Interviewer: A phenylalanine stands out on one strand of this site, beside a helix rich in lysine and arginine. The target is a ferrous iron transporter FeoA-like domain-containing protein from Bacillota.

Its sequence is: MSLCDLKLGEKAIIKYIDGDDKLAKRLLALGCIEGTEIQFKGVAPLGDPIIVNLRGFDLAIRKKDAKNIFLSV

The starting minibinder, 92 residues long, is: MSLEEEIKEMALLQLRVRLHQKLDAARVQYRARGSKEAAYRFLEDQAKQIIRLYSELVFNNTGSKKLAREVYDYLMENAEETILEVLKEVLQ

The two are predicted to dock like this:
């Protein structure tokens, strides 16, 4: 289950990131790391990027990156 | 692209998305004052808050003052263009 599969308002824990080292480091700068709780808040009007809440901050994540963020439970 | 350039581009995405979310509020400012300048000043204030927020986020997540400073400077360099993009939509 990737971040792209989360429904509006749902929360999940980031389990792992499936991608290269640059992707992982970009996501680290935003705080998207394993064990972090993330909540799906919506999408921008054109359907990309998605908007999430992470540690109280709303972040925009492009779908191409979000599909590589895998969730637990 | 270098990792730093990718992080700056990701930060610019934050500024663009978050400032566009202020479109309706900027229209209220425009209509209340009848002034493009009022809408511009509102968007400028919002952009500064967004820029401060994301530069602090980068520092908190990476521990790098240098990277956070570079992100801050990059966003400030692009702020006027982003404000004007949203203002153009306000006037439509």

How do they meet?

Designer: The binder's first two helices cover the target's helix from Lys22 to Leu30 and its strand from Phe57 to Ala60. Every structure and change in binding here is computed, with nothing measured.

Interviewer: What does Gln14 to Leu do, in the binder's first helix?

Designer: It is predicted to impair binding severely. Glutamine packs against target Ala60 and hydrogen-bonds to its backbone. Leucine's side chain cannot make that bond, which may explain why no reliable pose emerges.

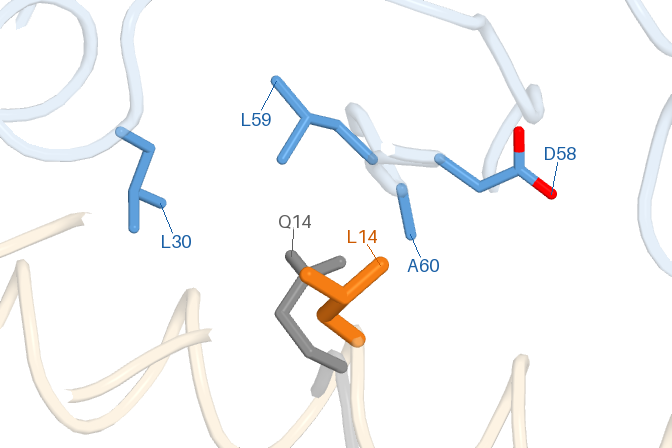
Gln14 to Leu, with the old side chain gray, the new one orange, and target Leu30, Asp58, Leu59 and Ala60 blue. Each close-up shows one of several predicted models, with close polar atoms joined by dashes; the text follows the consensus of the predictions, so the two can differ.

Interviewer: And Ile7 to Val, earlier in that helix?

Designer: The modelled interface deteriorates. Both side chains touch target Arg26 and Ala29, but nearby contacts shift, and binder Glu6 loses its salt bridge to target Lys22. The smaller valine may let the helix settle differently.

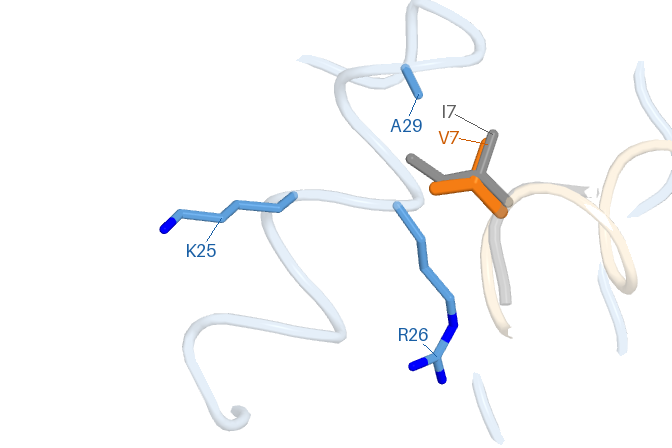
Ile7 to Val, beside target Lys25, Arg26 and Ala29.

Interviewer: What about Leu3 to Arg, near the binder's tip?

Designer: That is expected to hurt badly. Leucine lies against target Lys22 and Lys25, while arginine keeps only Lys25. The lysines probably repel the added positive charge.

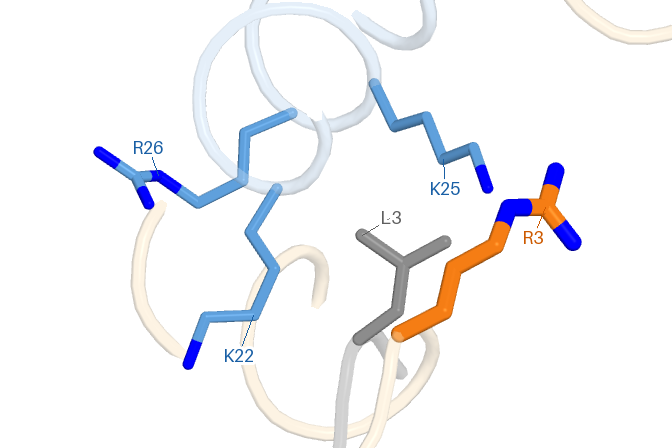
Leu3 to Arg, with target Lys22, Lys25 and Arg26.

Interviewer: How does Arg18 to Gln fare, further along the helix?

Designer: It is predicted to be tolerated, with no real change. Arginine only grazes target Asp58, and glutamine hydrogen-bonds to that residue's backbone without apparent benefit. The starting sequence remains the working design.

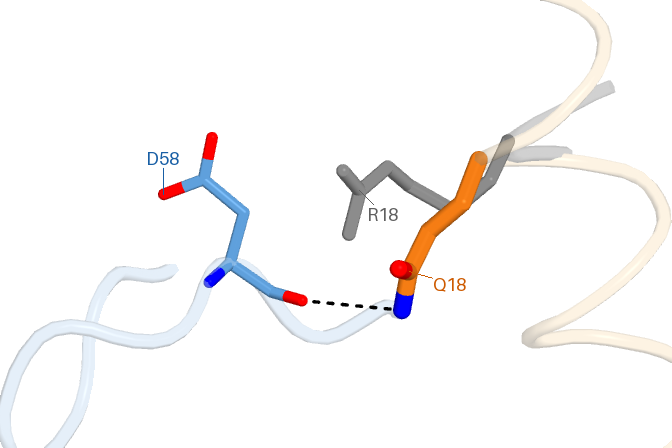
Arg18 to Gln, next to target Asp58.

Interviewer: What happens with Gln14 to Trp?

Designer: Predicted binding falls sharply. The bond to target Ala60's backbone gives way to an uncertain placement of the binder. The large ring probably cannot fit where the slim amide does.

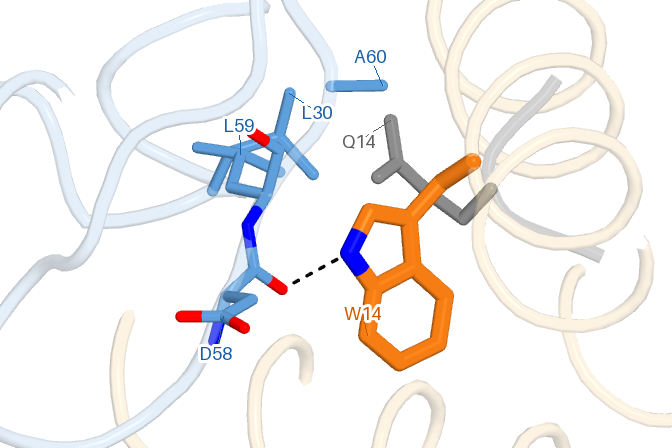
Gln14 to Trp, among target Leu30, Asp58, Leu59 and Ala60.

Interviewer: And Gln14 to Arg?

Designer: This too is predicted to be very damaging, with no dependable pose. Arginine can donate hydrogen bonds, so reaching the target backbone seems to depend on glutamine's size and neutral amide as well.

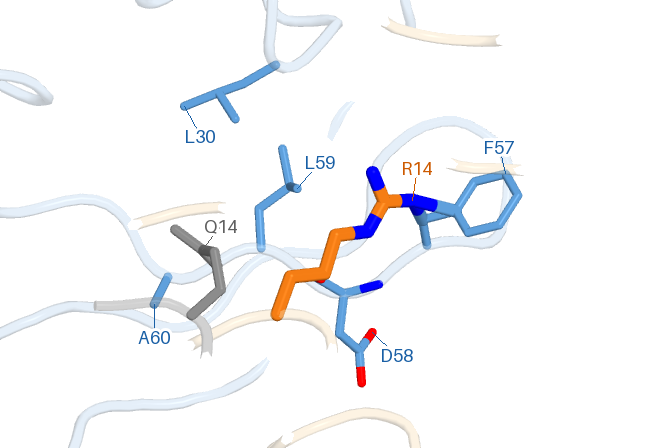
Gln14 to Arg, with target Leu30 and Phe57 through Ala60.

Interviewer: In the binder's second helix, what does Leu53 to Asp do?

Designer: The modelled interface improves, and this becomes the working design. Aspartate rests against target Phe57 as leucine does, and binder Thr62 gains a contact with target Leu28. A carboxylate is no obvious partner for a phenyl ring, so the contacts leave the gain largely unexplained.

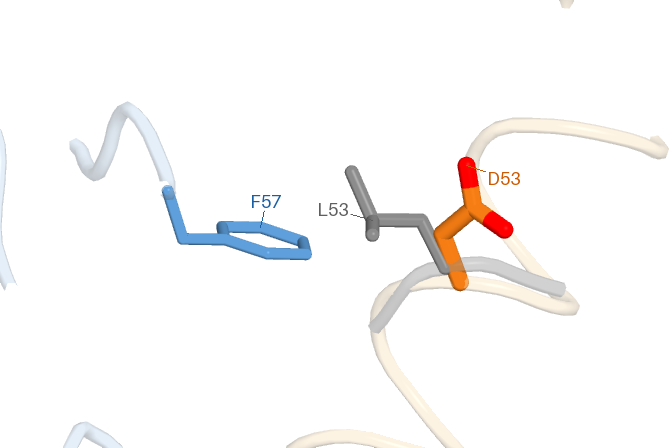
Leu53 to Asp, beside target Phe57.

Interviewer: With Asp53 in place, what comes of Leu3 to Arg?

Designer: It is predicted to impair binding heavily. Leucine's packing against target Lys22 and Lys25 gives way to an unsettled complex, consistent again with charge repulsion.

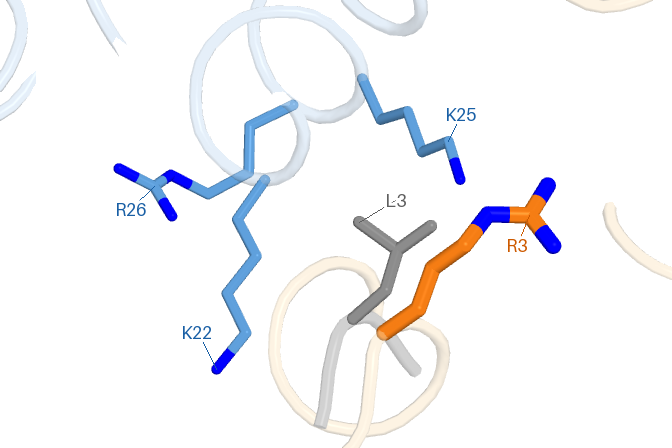
Leu3 to Arg, near target Lys22, Lys25 and Arg26.

Interviewer: And Met10 to His, in the first helix?

Designer: That replacement is expected to hurt greatly. Methionine lies across target Arg26 and Leu30, whereas histidine yields no trustworthy arrangement. A rigid, polar ring is probably a poor substitute for a flexible, greasy chain here.

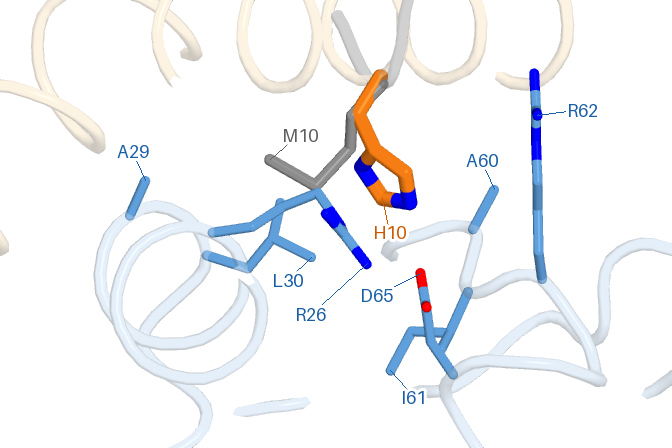
Met10 to His, with target residues including Arg26, Leu30 and Arg62.

Interviewer: What about Arg18 to Met?

Designer: It is predicted to be advantageous, and joins Asp53 in the working design. Arginine merely brushes target Phe57 and Asp58, while methionine packs against Asp58 and Leu59. Binder Gln14 adds a hydrogen bond to target Asp58's backbone and shifts its packing from Ala60 to Leu59, though binder Thr62 leaves target Leu28. Since glutamine at position 18 makes no difference in the earlier design, nonpolar packing seems to matter more than simply removing the charge.

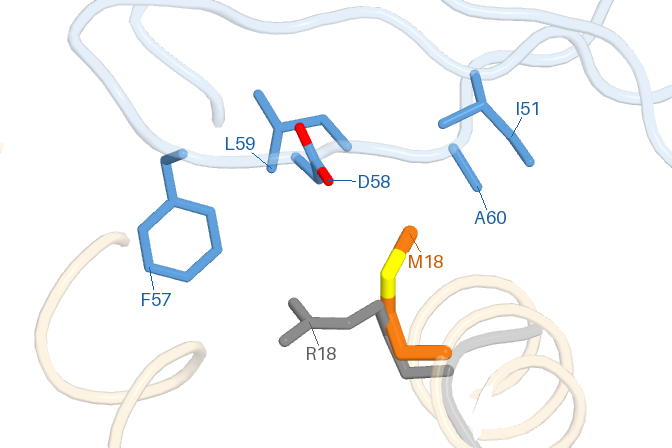
Arg18 to Met, with target Ile51 and Phe57 through Ala60.

Interviewer: How does Val58 to Arg fare, in the binder's second helix?

Designer: The modelled interface deteriorates markedly. Valine scarcely reaches target Ala29 and arginine packs against it, but binder Tyr54 loses its contact with target Leu59. The longer, charged side chain may disturb how this helix sits.

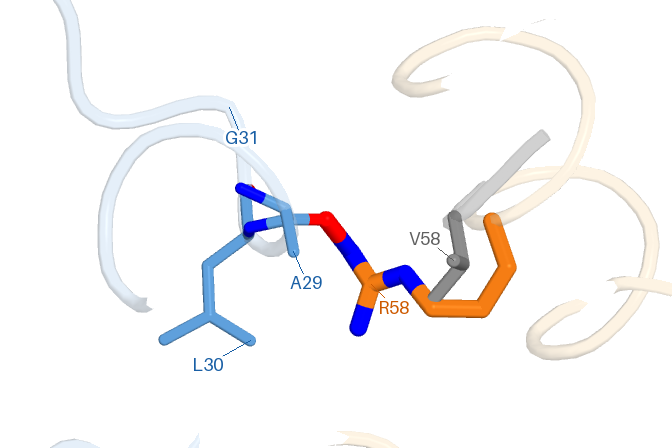
Val58 to Arg, beside target Ala29, Leu30 and Gly31.

Interviewer: And Leu13 to Lys, back in the first helix?

Designer: A large loss of binding is predicted. Leucine nestles against target Pro49, Ala60 and Arg62, and with lysine the binder finds no convincing position. Burying a positive charge beside that arginine is probably costly.

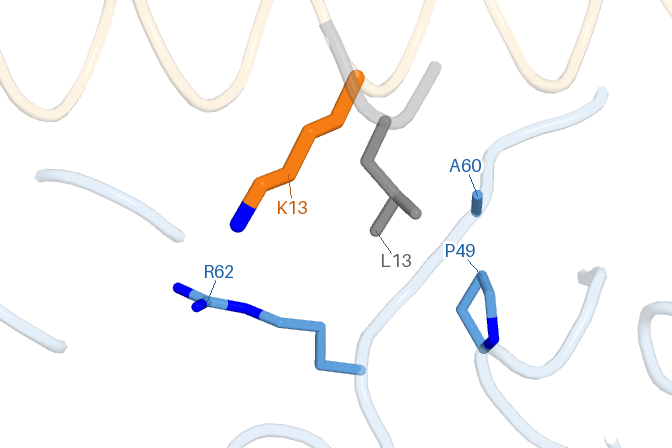
Leu13 to Lys, among target Pro49, Ala60 and Arg62.

Interviewer: What does Asn61 to Asp do, in the second helix?

Designer: It is predicted to be highly damaging. In the working design, asparagine hydrogen-bonds to the backbone of target Ala29 and Leu30. Aspartate instead bonds to target Gly31's backbone and forms a salt bridge with Arg55. Its side chain lacks asparagine's hydrogen-bond donor, and the new contacts apparently cannot compensate.

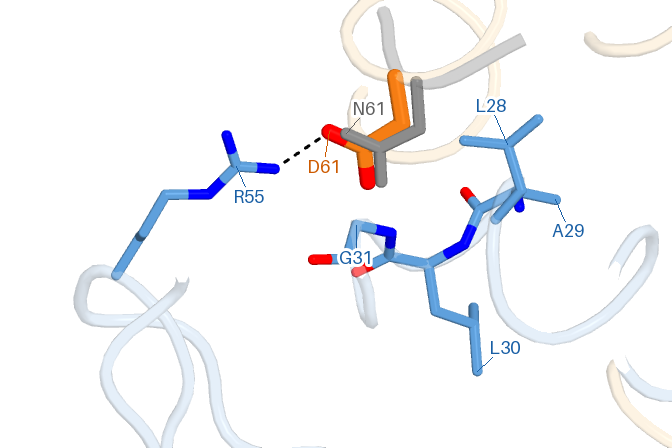
Asn61 to Asp, with target Leu28 through Gly31 and Arg55.

Interviewer: And Leu3 to Arg, now that the binder also carries Met18?

Designer: Once more it is expected to hurt severely. Leucine still touches target Lys22 and Lys25, and arginine leaves the pose in doubt. The distant methionine does not appear to offset the likely repulsion.

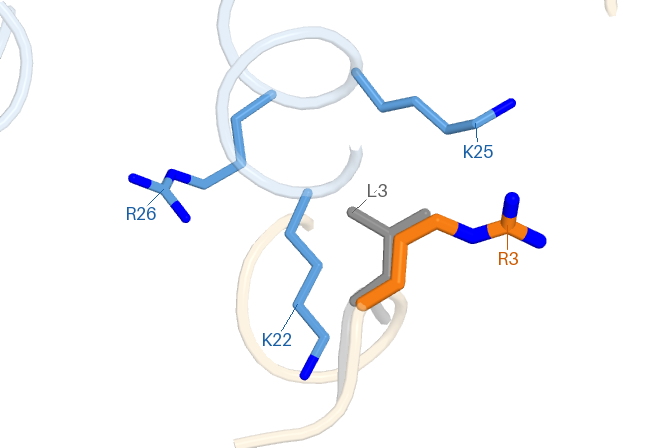
Leu3 to Arg, alongside target Lys22, Lys25 and Arg26.

Interviewer: What about Gln14 to His?

Designer: It is predicted to impair binding. Histidine keeps the packing against target Leu59 but loses the backbone bonds to Asp58 and Ala60. Binder Leu13 and Tyr54 also lose contacts with that strand, although binder Leu57 gains target Leu30. This again suggests that glutamine's amide anchors the helix.

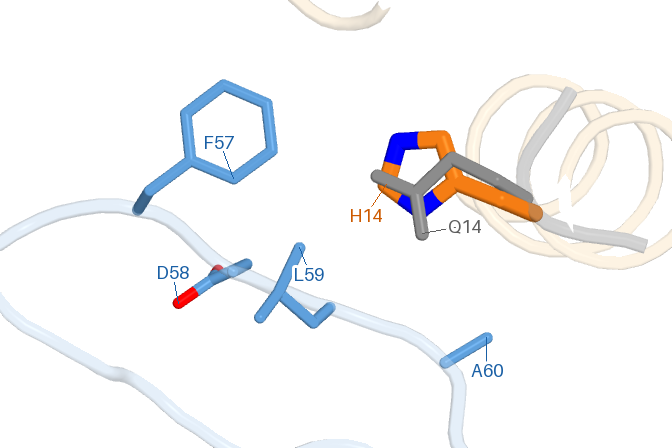
Gln14 to His, against target Phe57 through Ala60.

Interviewer: How does Glu6 to Trp turn out, in the first helix?

Designer: Predicted binding is essentially unchanged. Glutamate forms salt bridges with target Lys22 and Arg26, while tryptophan lies against Arg26 and Leu30. Binder Met1 and Leu3 move from the target's lysines to Arg26. New packing may balance the lost charge pairs, and the working design keeps glutamate.

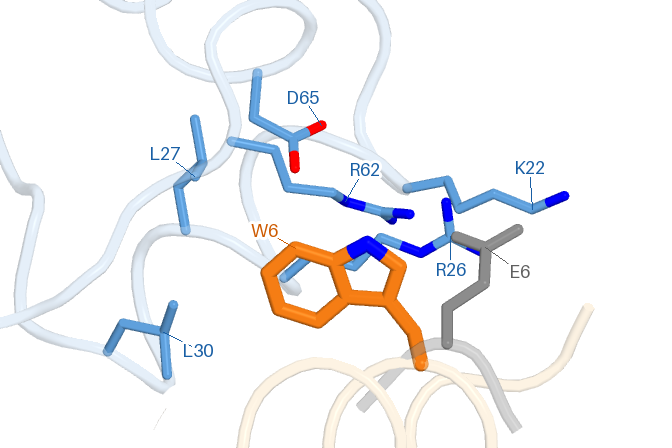
Glu6 to Trp, with target residues including Lys22, Arg26 and Leu30.

Interviewer: What happens with Asn61 to Leu?

Designer: The modelled interface deteriorates greatly. Leucine touches target Leu30 and Gly31 but cannot make asparagine's hydrogen bonds, and binder Leu3, Leu13 and Thr62 all lose contacts. Similar size seems insufficient without the amide.

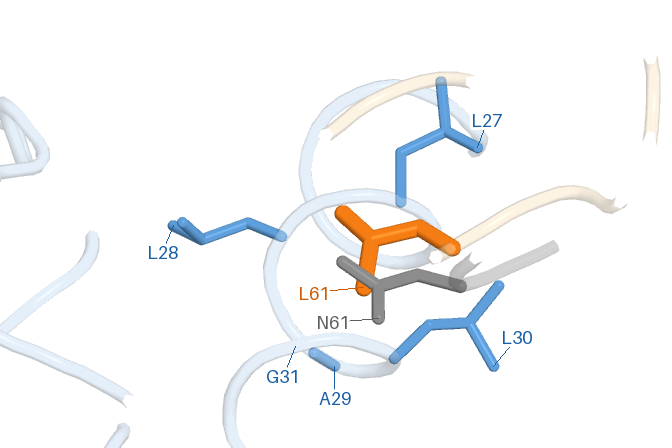
Asn61 to Leu, beside target Leu27 through Gly31.

Interviewer: And Asn61 to Tyr?

Designer: It is expected to hurt. Tyrosine spreads over target Leu28, Ala29, Gly31 and Arg55 and hydrogen-bonds to that arginine, but the backbone bonds to Ala29 and Leu30 disappear. Binder Gln14 also loses its bond to target Asp58. As with aspartate and leucine, other contacts appear not to replace asparagine's hold on the backbone.

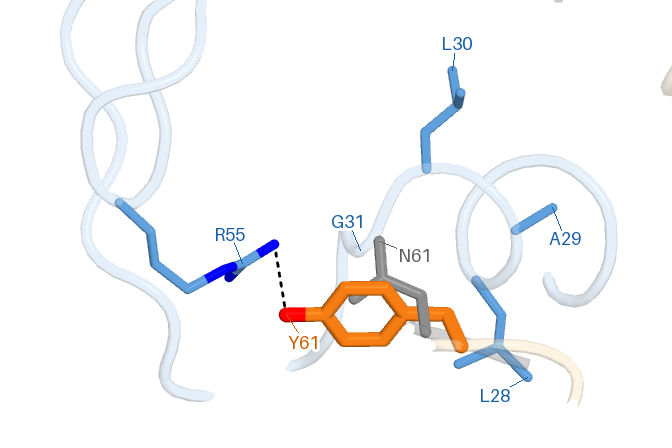
Asn61 to Tyr, with target Leu28 through Gly31 and Arg55.

Interviewer: Which design is best overall?

Designer: The one carrying Leu53 to Asp and Arg18 to Met. It is predicted to bind far better than the start, and its interface is modelled with confidence.

Its sequence is: MSLEEEIKEMALLQLRVMLHQKLDAARVQYRARGSKEAAYRFLEDQAKQIIRDYSELVFNNTGSKKLAREVYDYLMENAEETILEVLKEVLQ

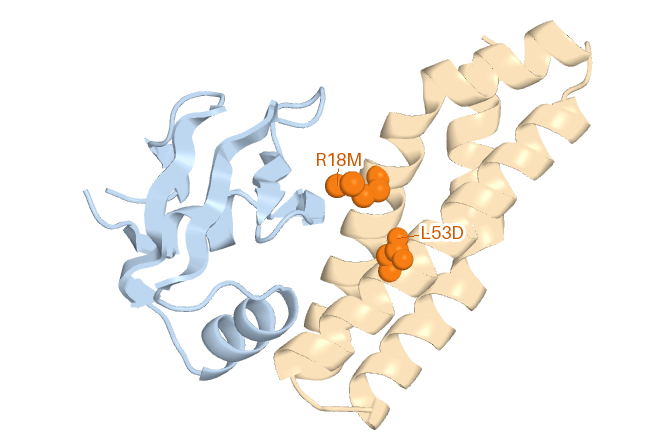
The final complex, with the target pale blue, the binder pale orange, and binder Met18 and Asp53 as orange spheres.

Interviewer: So what does this target want from a binder?

Designer: The predictions favor neutral amides that reach its backbone: binder Gln14 at target Asp58 and Ala60, and binder Asn61 at target Ala29 and Leu30. Around these they favor nonpolar side chains along the binder's first helix, with Leu3 against the target's lysines, Met10 against its Arg26 and Leu30, Leu13 against its Pro49, and Met18 against its strand. Isoleucine is preferred to valine at binder position 7, and aspartate to leucine at 53, the latter for unclear reasons. Position 6 accepts either glutamate's salt bridges or tryptophan's packing.

They disfavor positive charge at binder positions 3, 13 and 58, histidine at 10, and trading away either amide, even for a new salt bridge or broader packing.